A nanobody against a Bartonella DUF6998 domain

A tryptophan on one of the target's helices offers a broad aromatic face in a site otherwise rich in polar and charged side chains. The target is a DUF6998 domain-containing protein from Bartonella, and the sequence shown may be just one domain of it. The binder is a 125-residue nanobody. All structures and outcomes described here are computed predictions, not experimental measurements.

Target sequence: MASSPTILKQSIAELLAICDKLREAYPARSFALDGVLLGDIGKTLAEADYFLKILSPKQQQHNAVSTHPDNHGAKIELRVTMQDSIFYMGVTEERVPDYYLGLKIKHNGDLEEIYNGPGWLINEYFGFKNKQIKTTSRTLDIKRLKQLNKDPRANLKIRKRP

Starting nanobody: QVQLVESGGGSVQAGGSLRLSCVASGDTSYTKVLGWFRQAPGKEREGVAALRISDGSTYYADSVKGRFTVSLDNAKNTVYLQMNSLKPEDTALYYCAARNLSFEVYGLSALYLYWGQGTQVTVSA

This is the structural model for those sequences.
């Protein structure tokens, strides 16, 4: 099976329909499509669209590496969201990725780049060099990340497949 | 915001030696790799040597292996390029460059954010 993007996009639509049905029945809760399932969908879509390889779960520092010759082996933190915020694990010097690829999954299954660029630029922009930071992760606002993605220093990007 | 200032260029006869210096200043806290590039007239800029700060790993272009040595003085934020057994083909404008990315593709100029003004090296036959 060389490609199956149709099954993922159709499955997203079905999952969202189930989420809508649950919200109608139990309106006090969001029933958001998120978590490990959304992560696995996002990883599969990204591996098809970008020159990257997803790492096994036992490699906890970064979840992907670049396969493009220009930056082969560069460490990638890949995150996906359907919300207005996105997870970032690269807060500390030990964990900052070479690249961060933050993607929004649209309701039709299409990917929108929130941020594709160096991890160090995120840490500079959000001020994570503070020595008082005790946690290894943050939830970041996607509007701010999209603005940062316009910085010329974010033009060092993970390559998309043709 | 990293500033890089090269020095030590000049003219030398073939077989001679020169030592280039590059002082890095500004916010170097994100700097992961320091490198040397060169550009001869009418040629593309090419990677010459590089050093990764975290573990001291080095890279050399095939044309300079065994003749050039890159080294770092962390206390002075200064990277050096010792150039021995110089050839006329080494004549070029030599640039110091810095990047905030640590992965092991060193010789591509597009990966470097910060550049010095260059220092001329001329090797006469």
């Amino acid at each position: 099976m060389a490609s199956s993007p149709t099954i993922l996009k159709q499955s997203i639509a079905e999952l969202l329909a189930i989420c809508d049905k649950l919200r109608e029945a139990y309106p006090a809760r969001s029933f958001a499509l998120d978590g490990v399932l959304l992560g696995d969908i996002g990883k599969t879509l990204a591996e098809a669209d970008y020159f990257l390889k997803i790492l096994s779960p036992k490699q906890q520092q970064h979840n992907a590496v670049s396969t493009h010759p220009d930056n082969h082996g560069a460490k990638i933190e890949l995150r996906v969201t359907m919300q207005d915020s996105i997870f970032y694990m690269g807060v500390t010097e030990e964990r900052v990725p070479d690249y961060y690829l933050g993607l929004k999954i649209k309701h039709n299954g299409d990917l929108e780049e929130i941020y594709n660029g160096p991890g160090w630029l995120i840490n500079e922009y959000f001020g994570f060099k503070n020595k008082q930071i005790k946690t290894t992760s943050r939830t970041l606002d996607i509007k701010r990340l999209k603005q940062l993605n316009k910085d010329p220093r974010a033009n060092l990007k993970i390559r998309k497949r043709p | 915001q990293v500033q890089l200032v090269e020095s030590g260029g000049g003219s030398v006869q073939a077989g001679g030696s020169l030592r280039l210096s590059c002082v890095a200043s500004g916010d170097t806290s994100y700097t992961k790799v320091l490198g040397w590039f060169r550009q001869a007239p009418g040629k593309e800029r090419e990677g010459v040597a590089a050093l990764r700060i975290s573990d001291g790993s080095t890279y050399y272009a095939d044309s300079v292996k065994g003749r050039f040595t890159v080294s770092l003085d962390n206390a002075k934020n200064t990277v050096y390029l010792q150039m021995n057994s110089l050839k006329p083909e080494d004549t070029a404008l030599y640039y110091c460059a810095a990047r905030n990315l640590s992965f092991e593709v060193y010789g591509l100029s597009a990966l470097y954010l910060y550049w010095g003004q260059g220092t001329q090296v001329t090797v006469s036959a």

Numbering runs sequentially along each chain and follows no antibody scheme. At the start, the binder's CDR1 loop meets target Glu93, Trp120, Glu124 and Lys129, while CDR3 stretches from Trp120 across Asp98 and Tyr99 to the loop carrying Asp70 and Asn71. Replacements are always in the binder, and each mutant is made from and compared with the baseline, the best design so far.

Asn100→Val alters a CDR3 residue that rests against target Trp120. The replacement is predicted to be strongly deleterious, and the mutant cannot be placed on the target with confidence. Valine's branch close to the backbone may distort the loop, or the lost amide may have helped to hold it in shape.

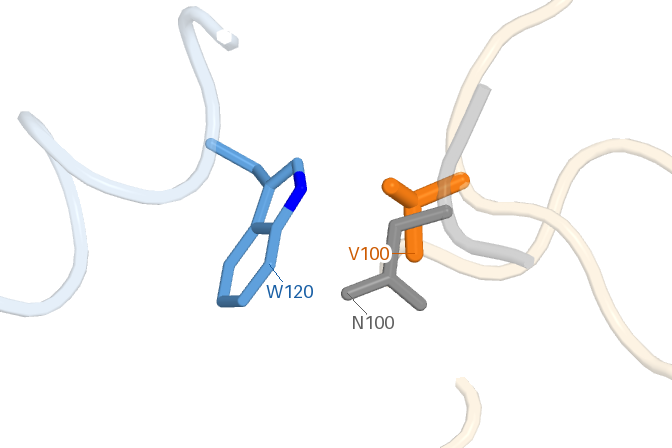
Asn100→Val beside target Trp120, with the old side chain in gray, the new one in orange and target residues in blue. The close-ups each come from a single predicted structure, whose polar contacts are dashed; a bond that most other predictions lack is treated as absent in the text.

Phe103→Arg exchanges a CDR3 ring that lies against target Asn71, Ala74, Asp98 and Tyr99. The prediction is severely deleterious, with no reliable binding mode. Although acidic residues are near, a flexible cation is probably a poor substitute for a flat, nonpolar ring.

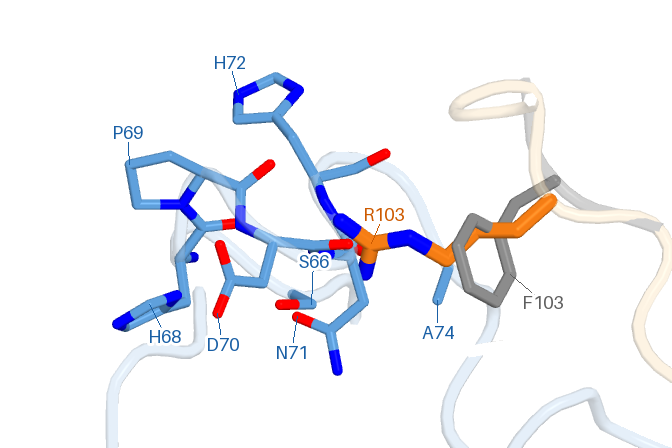
Phe103→Arg laid onto the baseline pose, near target Asp70, Asn71, His72 and Ala74.

Phe103→Ile puts an aliphatic side chain in place of the same ring. This too is predicted to be highly deleterious, and the pose becomes uncertain. Hydrophobicity alone seems insufficient here.

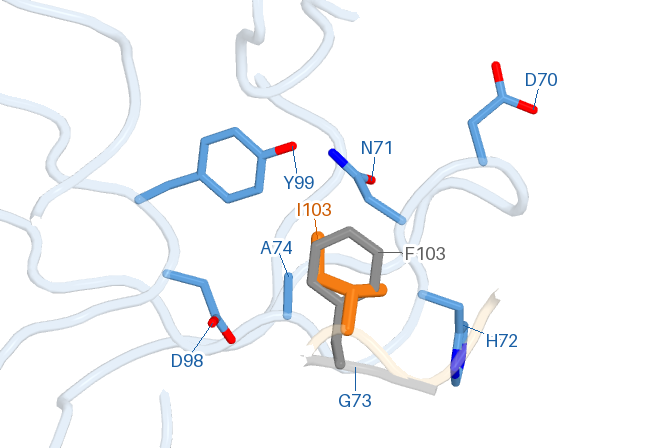
Phe103→Ile superposed on the baseline pose, with target Asn71, Ala74, Asp98 and Tyr99.

Leu101→Glu/Ser102→Ala/Leu111→Tyr changes three CDR3 residues. Ser102 hydrogen-bonds to target Asp98, Leu101 grazes the surface around Asp98 and Tyr99, and Leu111 lightly brushes Asp70, Tyr99 and Leu156. Together they are predicted to be strongly deleterious, leaving no dependable pose. Removing a hydroxyl partner of Asp98 while placing a carboxylate beside it is a plausible cause, though no replacement is tested alone.

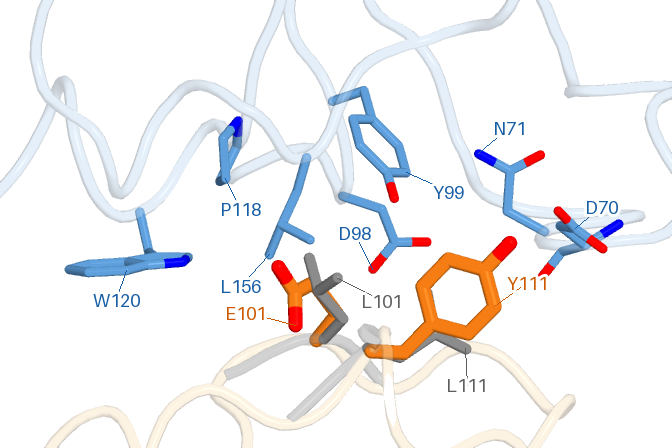
Leu101→Glu and Leu111→Tyr laid onto the baseline pose, near target Asp70, Asp98, Tyr99 and Leu156.

Tyr30→Phe/Phe103→Tyr/Leu113→Phe involves CDR1 Tyr30, which contacts target Trp120, Glu124 and Lys129, the Phe103 ring, and CDR3 Leu113, another neighbor of Trp120. A large deleterious effect is predicted, and no confident complex forms. A missing hydroxyl at 30, an added one at 103 or extra bulk at 113 could each be responsible.

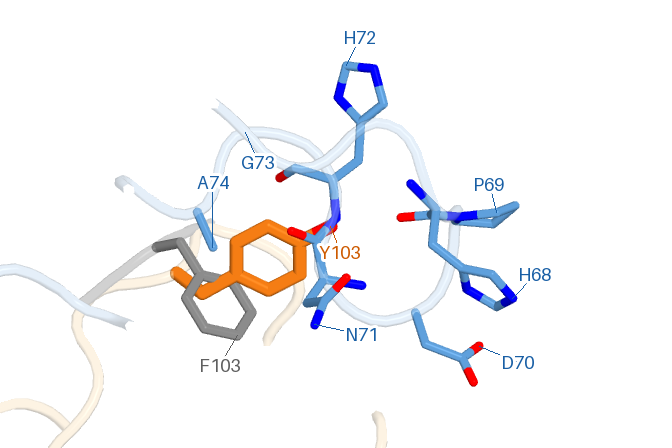
Phe103→Tyr superposed on the baseline pose, beside the target segment from His68 to Ala74.

Leu113→Pro acts on that leucine alone, at its contact with target Trp120. It is predicted to be deleterious, and the binding mode is unresolved. Proline has less reach and constrains the backbone, either of which could unsettle the end of CDR3.

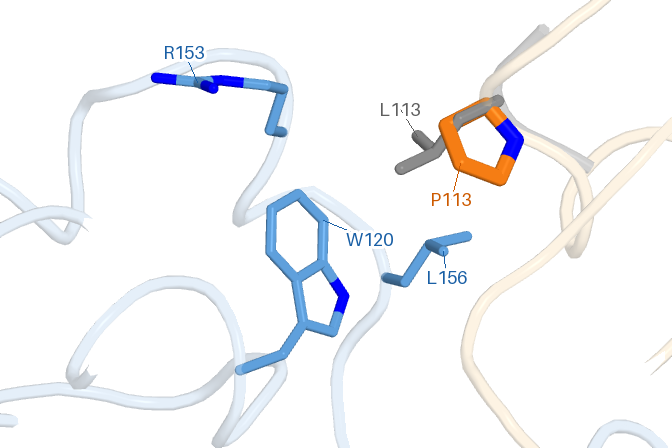
Leu113→Pro with target Trp120, Arg153 and Leu156.

Phe103→Val returns to the ring lying between target Asn71 and Tyr99. The computed effect is strongly deleterious, again without a trustworthy pose. With arginine, isoleucine and valine each unfavorable alone, the position appears to need the size and flat shape of phenylalanine.

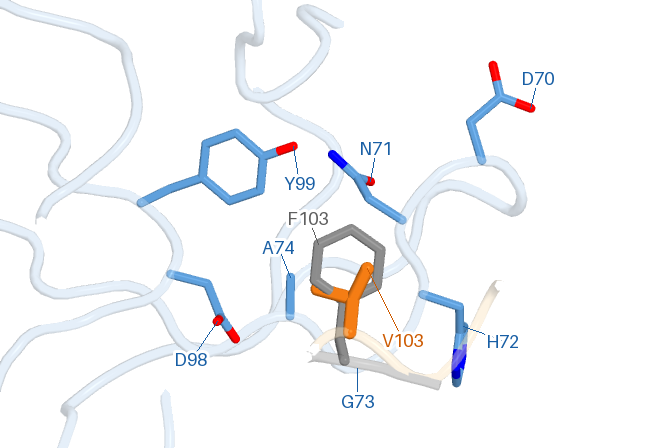
Phe103→Val laid onto the baseline pose, with target Asn71, Ala74, Asp98 and Tyr99.

Ser29→Lys/Ile53→Pro/Leu113→Ala spans all three CDRs. Ser29 hydrogen-bonds to target Lys129, Ile53 has no consistent contact, and Leu113 leans on Trp120. The combination is predicted to be deleterious and docks without confidence. Repulsion between two lysines, a proline in CDR2 and reduced cover for Trp120 are all possible reasons.

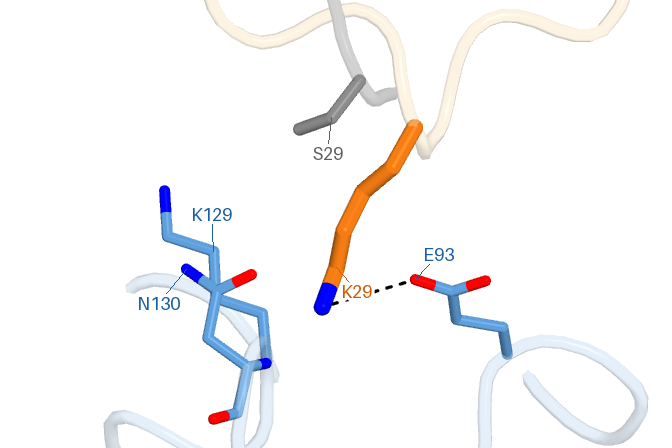
Ser29→Lys near target Glu93, Lys129 and Asn130.

Ala110→Lys lengthens a CDR3 residue that only skims target Leu156. The replacement is predicted to be beneficial, and the mutant becomes the baseline. The lysine lies along target Asp70 and forms a salt bridge with it, a gain that apparently outweighs the like charge of nearby target Arg159.

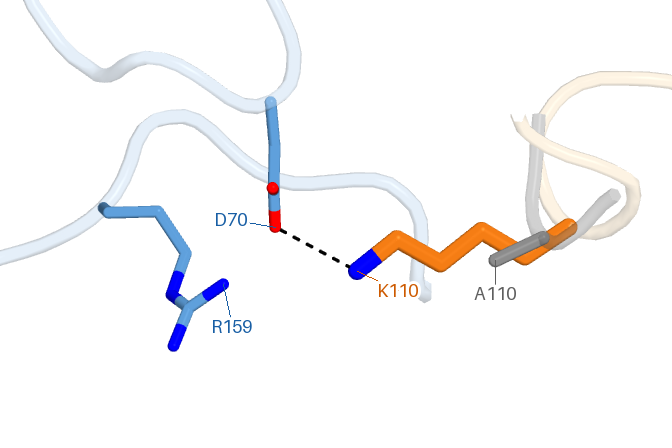
Ala110→Lys with target Asp70 and Arg159.

Lys32→Arg/Leu101→Tyr/Leu108→Arg alters a CDR1 salt bridge to target Glu93 and two CDR3 leucines, which in this baseline touch Asp98 and Asp70 respectively. The prediction is beneficial, and all three are carried forward. Arg32 hydrogen-bonds to the Glu93 backbone in place of the salt bridge, Tyr101 spreads over Asp98, Tyr99 and Pro118, and Arg108 keeps the contact with Asp70. Elsewhere, binder Tyr30 gains Glu93 and Val96, Phe103 loses Tyr99, and Lys110 moves out of range of both its salt bridge and Arg159. The broader ring at 101 and a cation beside Asp70 may both help, but their shares cannot be separated.

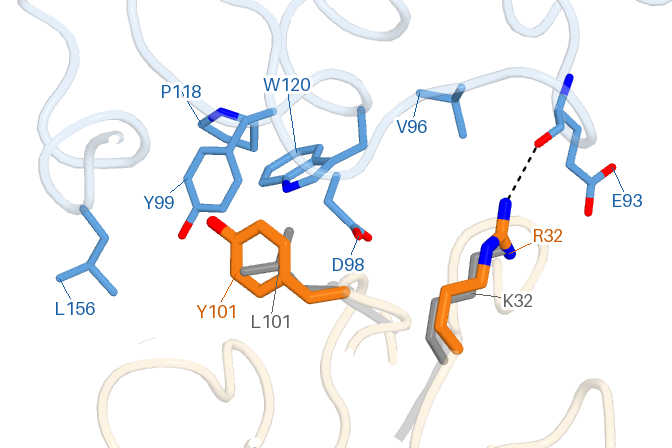
Leu101→Tyr and Lys32→Arg, with target Glu93, Asp98, Tyr99 and Pro118.

Val105→Ile adds one carbon to a CDR3 residue now nestled against target Asp70, Asn71 and His72. Small as it is, the change is predicted to be strongly deleterious. Isoleucine retains only the Asn71 contact, and a new hydrogen bond from binder Arg108 to the Asp70 backbone does not compensate. The fit against this target loop probably leaves little spare room.

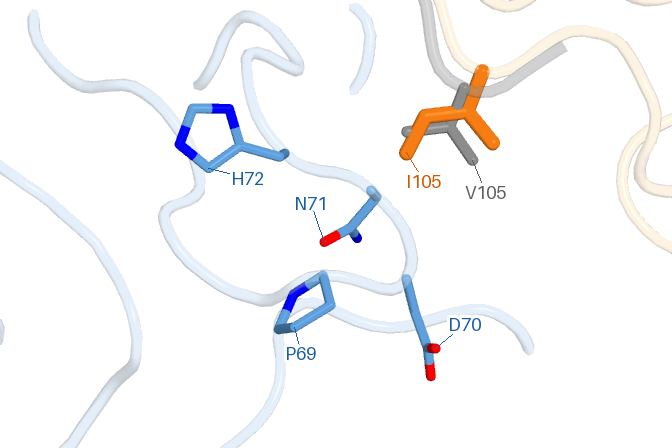
Val105→Ile beside target Pro69, Asp70, Asn71 and His72.

Asp27→Gly/Tyr101→His/Ser102→Gly affects a CDR1 salt bridge to target Lys129, the ring covering Asp98, Tyr99 and Pro118, and a serine whose side chain and backbone both hydrogen-bond to Asp98. The predicted result is highly deleterious, with no settled pose. As in the earlier mutant that changed 101 and 102 together, weakened recognition of Asp98 is a candidate explanation, and two glycines may also loosen the loops.

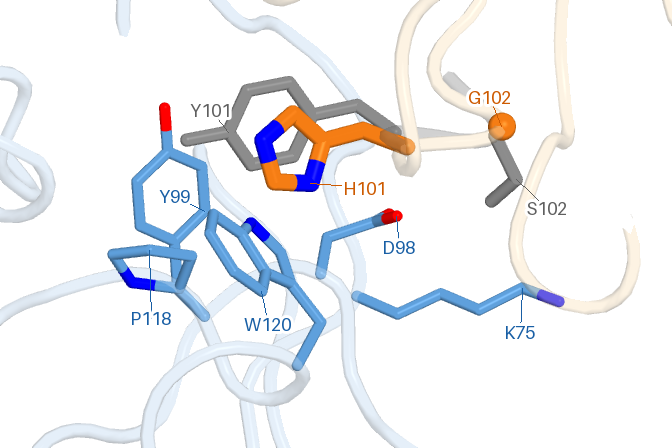
Tyr101→His and Ser102→Gly laid onto the baseline pose, with target Asp98, Tyr99, Pro118 and Trp120.

Leu111→Phe enlarges the residue that makes only glancing contact with target Asp70, Tyr99 and Leu156. It is predicted to be beneficial and joins the baseline. The ring packs against Asp70, Asn71 and Leu156, probably filling space that leucine leaves open. The rest of the binder adjusts: Lys110 settles against Asp70, Tyr30 trades Glu93 for Glu124, and Asp27 approaches the like charge of Glu124. Phe103 loses Asp98, and Val105 loses Asn71.

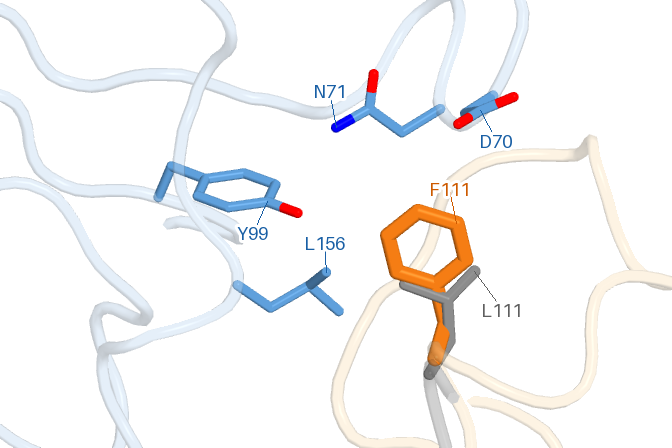
Leu111→Phe with target Asp70, Asn71, Tyr99 and Leu156.

Ser29→Gly/Glu104→Thr/Phe111→Leu changes a serine that now touches and hydrogen-bonds to target Glu93, a CDR3 glutamate at the fringe of His72, and the ring just introduced. This mutant is predicted to be strongly deleterious. All three new residues contact the target only faintly. Binder Asp27 loses its salt bridge and Tyr30 leaves Glu124, although Tyr30 gains a hydrogen bond to Asn123 and Phe103 and Val105 recover their lost contacts. Undoing the favorable phenylalanine likely explains part of the decline, and the missing serine hydroxyl may add to it.

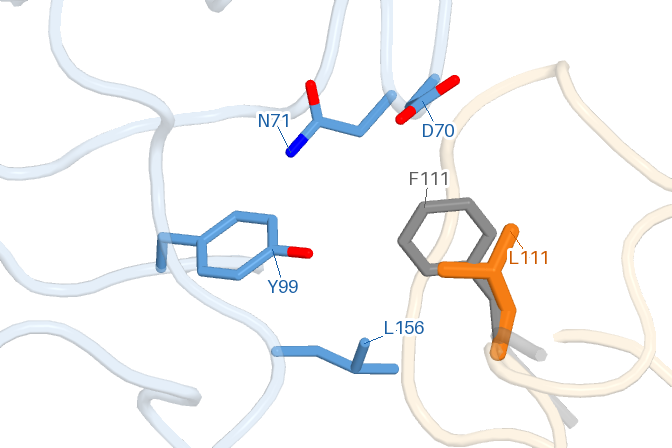
Phe111→Leu with target Asp70, Asn71, Tyr99 and Leu156.

Asp27→Ser removes a carboxylate that pairs with target Lys129 but also sits close to Glu124. The replacement is predicted to be neutral, so the baseline keeps aspartate. Serine makes no lasting contact, which suggests that the lost attraction and the relieved repulsion roughly cancel.

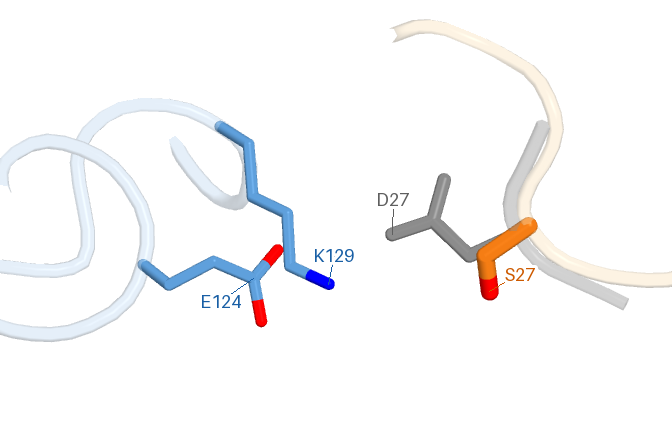
Asp27→Ser with target Glu124 and Lys129.

The best design overall carries Lys32→Arg/Leu101→Tyr/Leu108→Arg/Ala110→Lys/Leu111→Phe. It is predicted to be far better than the start, and its interface is modelled with confidence. In that model, both Arg108 and Lys110 form salt bridges to target Asp70.

Final nanobody: QVQLVESGGGSVQAGGSLRLSCVASGDTSYTRVLGWFRQAPGKEREGVAALRISDGSTYYADSVKGRFTVSLDNAKNTVYLQMNSLKPEDTALYYCAARNYSFEVYGRSKFYLYWGQGTQVTVSA

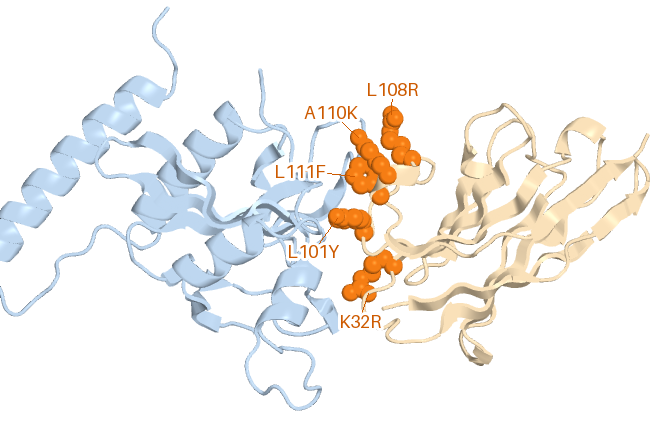
The whole final complex, with the target in pale blue, the binder in pale orange and side chains that differ from the start as orange spheres.

The predictions favor a binder whose CDR3 carries most of the interface. Around the target's Asp70 loop, they favor phenylalanine at binder positions 103 and 111, a compact valine at 105 and a cation at 110. Arginine at 108 and tyrosine at 101, the latter covering target Asp98, Tyr99 and Pro118, are supported only as part of a group with Arg32. Ser102 supplies hydrogen bonds to Asp98, while Asn100, Leu113 and Tyr30 surround Trp120. In CDR1, Ser29 and Arg32 offer hydrogen bonds to target Glu93, and the charge at 27 appears dispensable. The changes to avoid, by these predictions, are aliphatic or basic residues at 103, valine at 100, extra bulk at 105, proline at 113, and combinations that strip the hydroxyl from 102.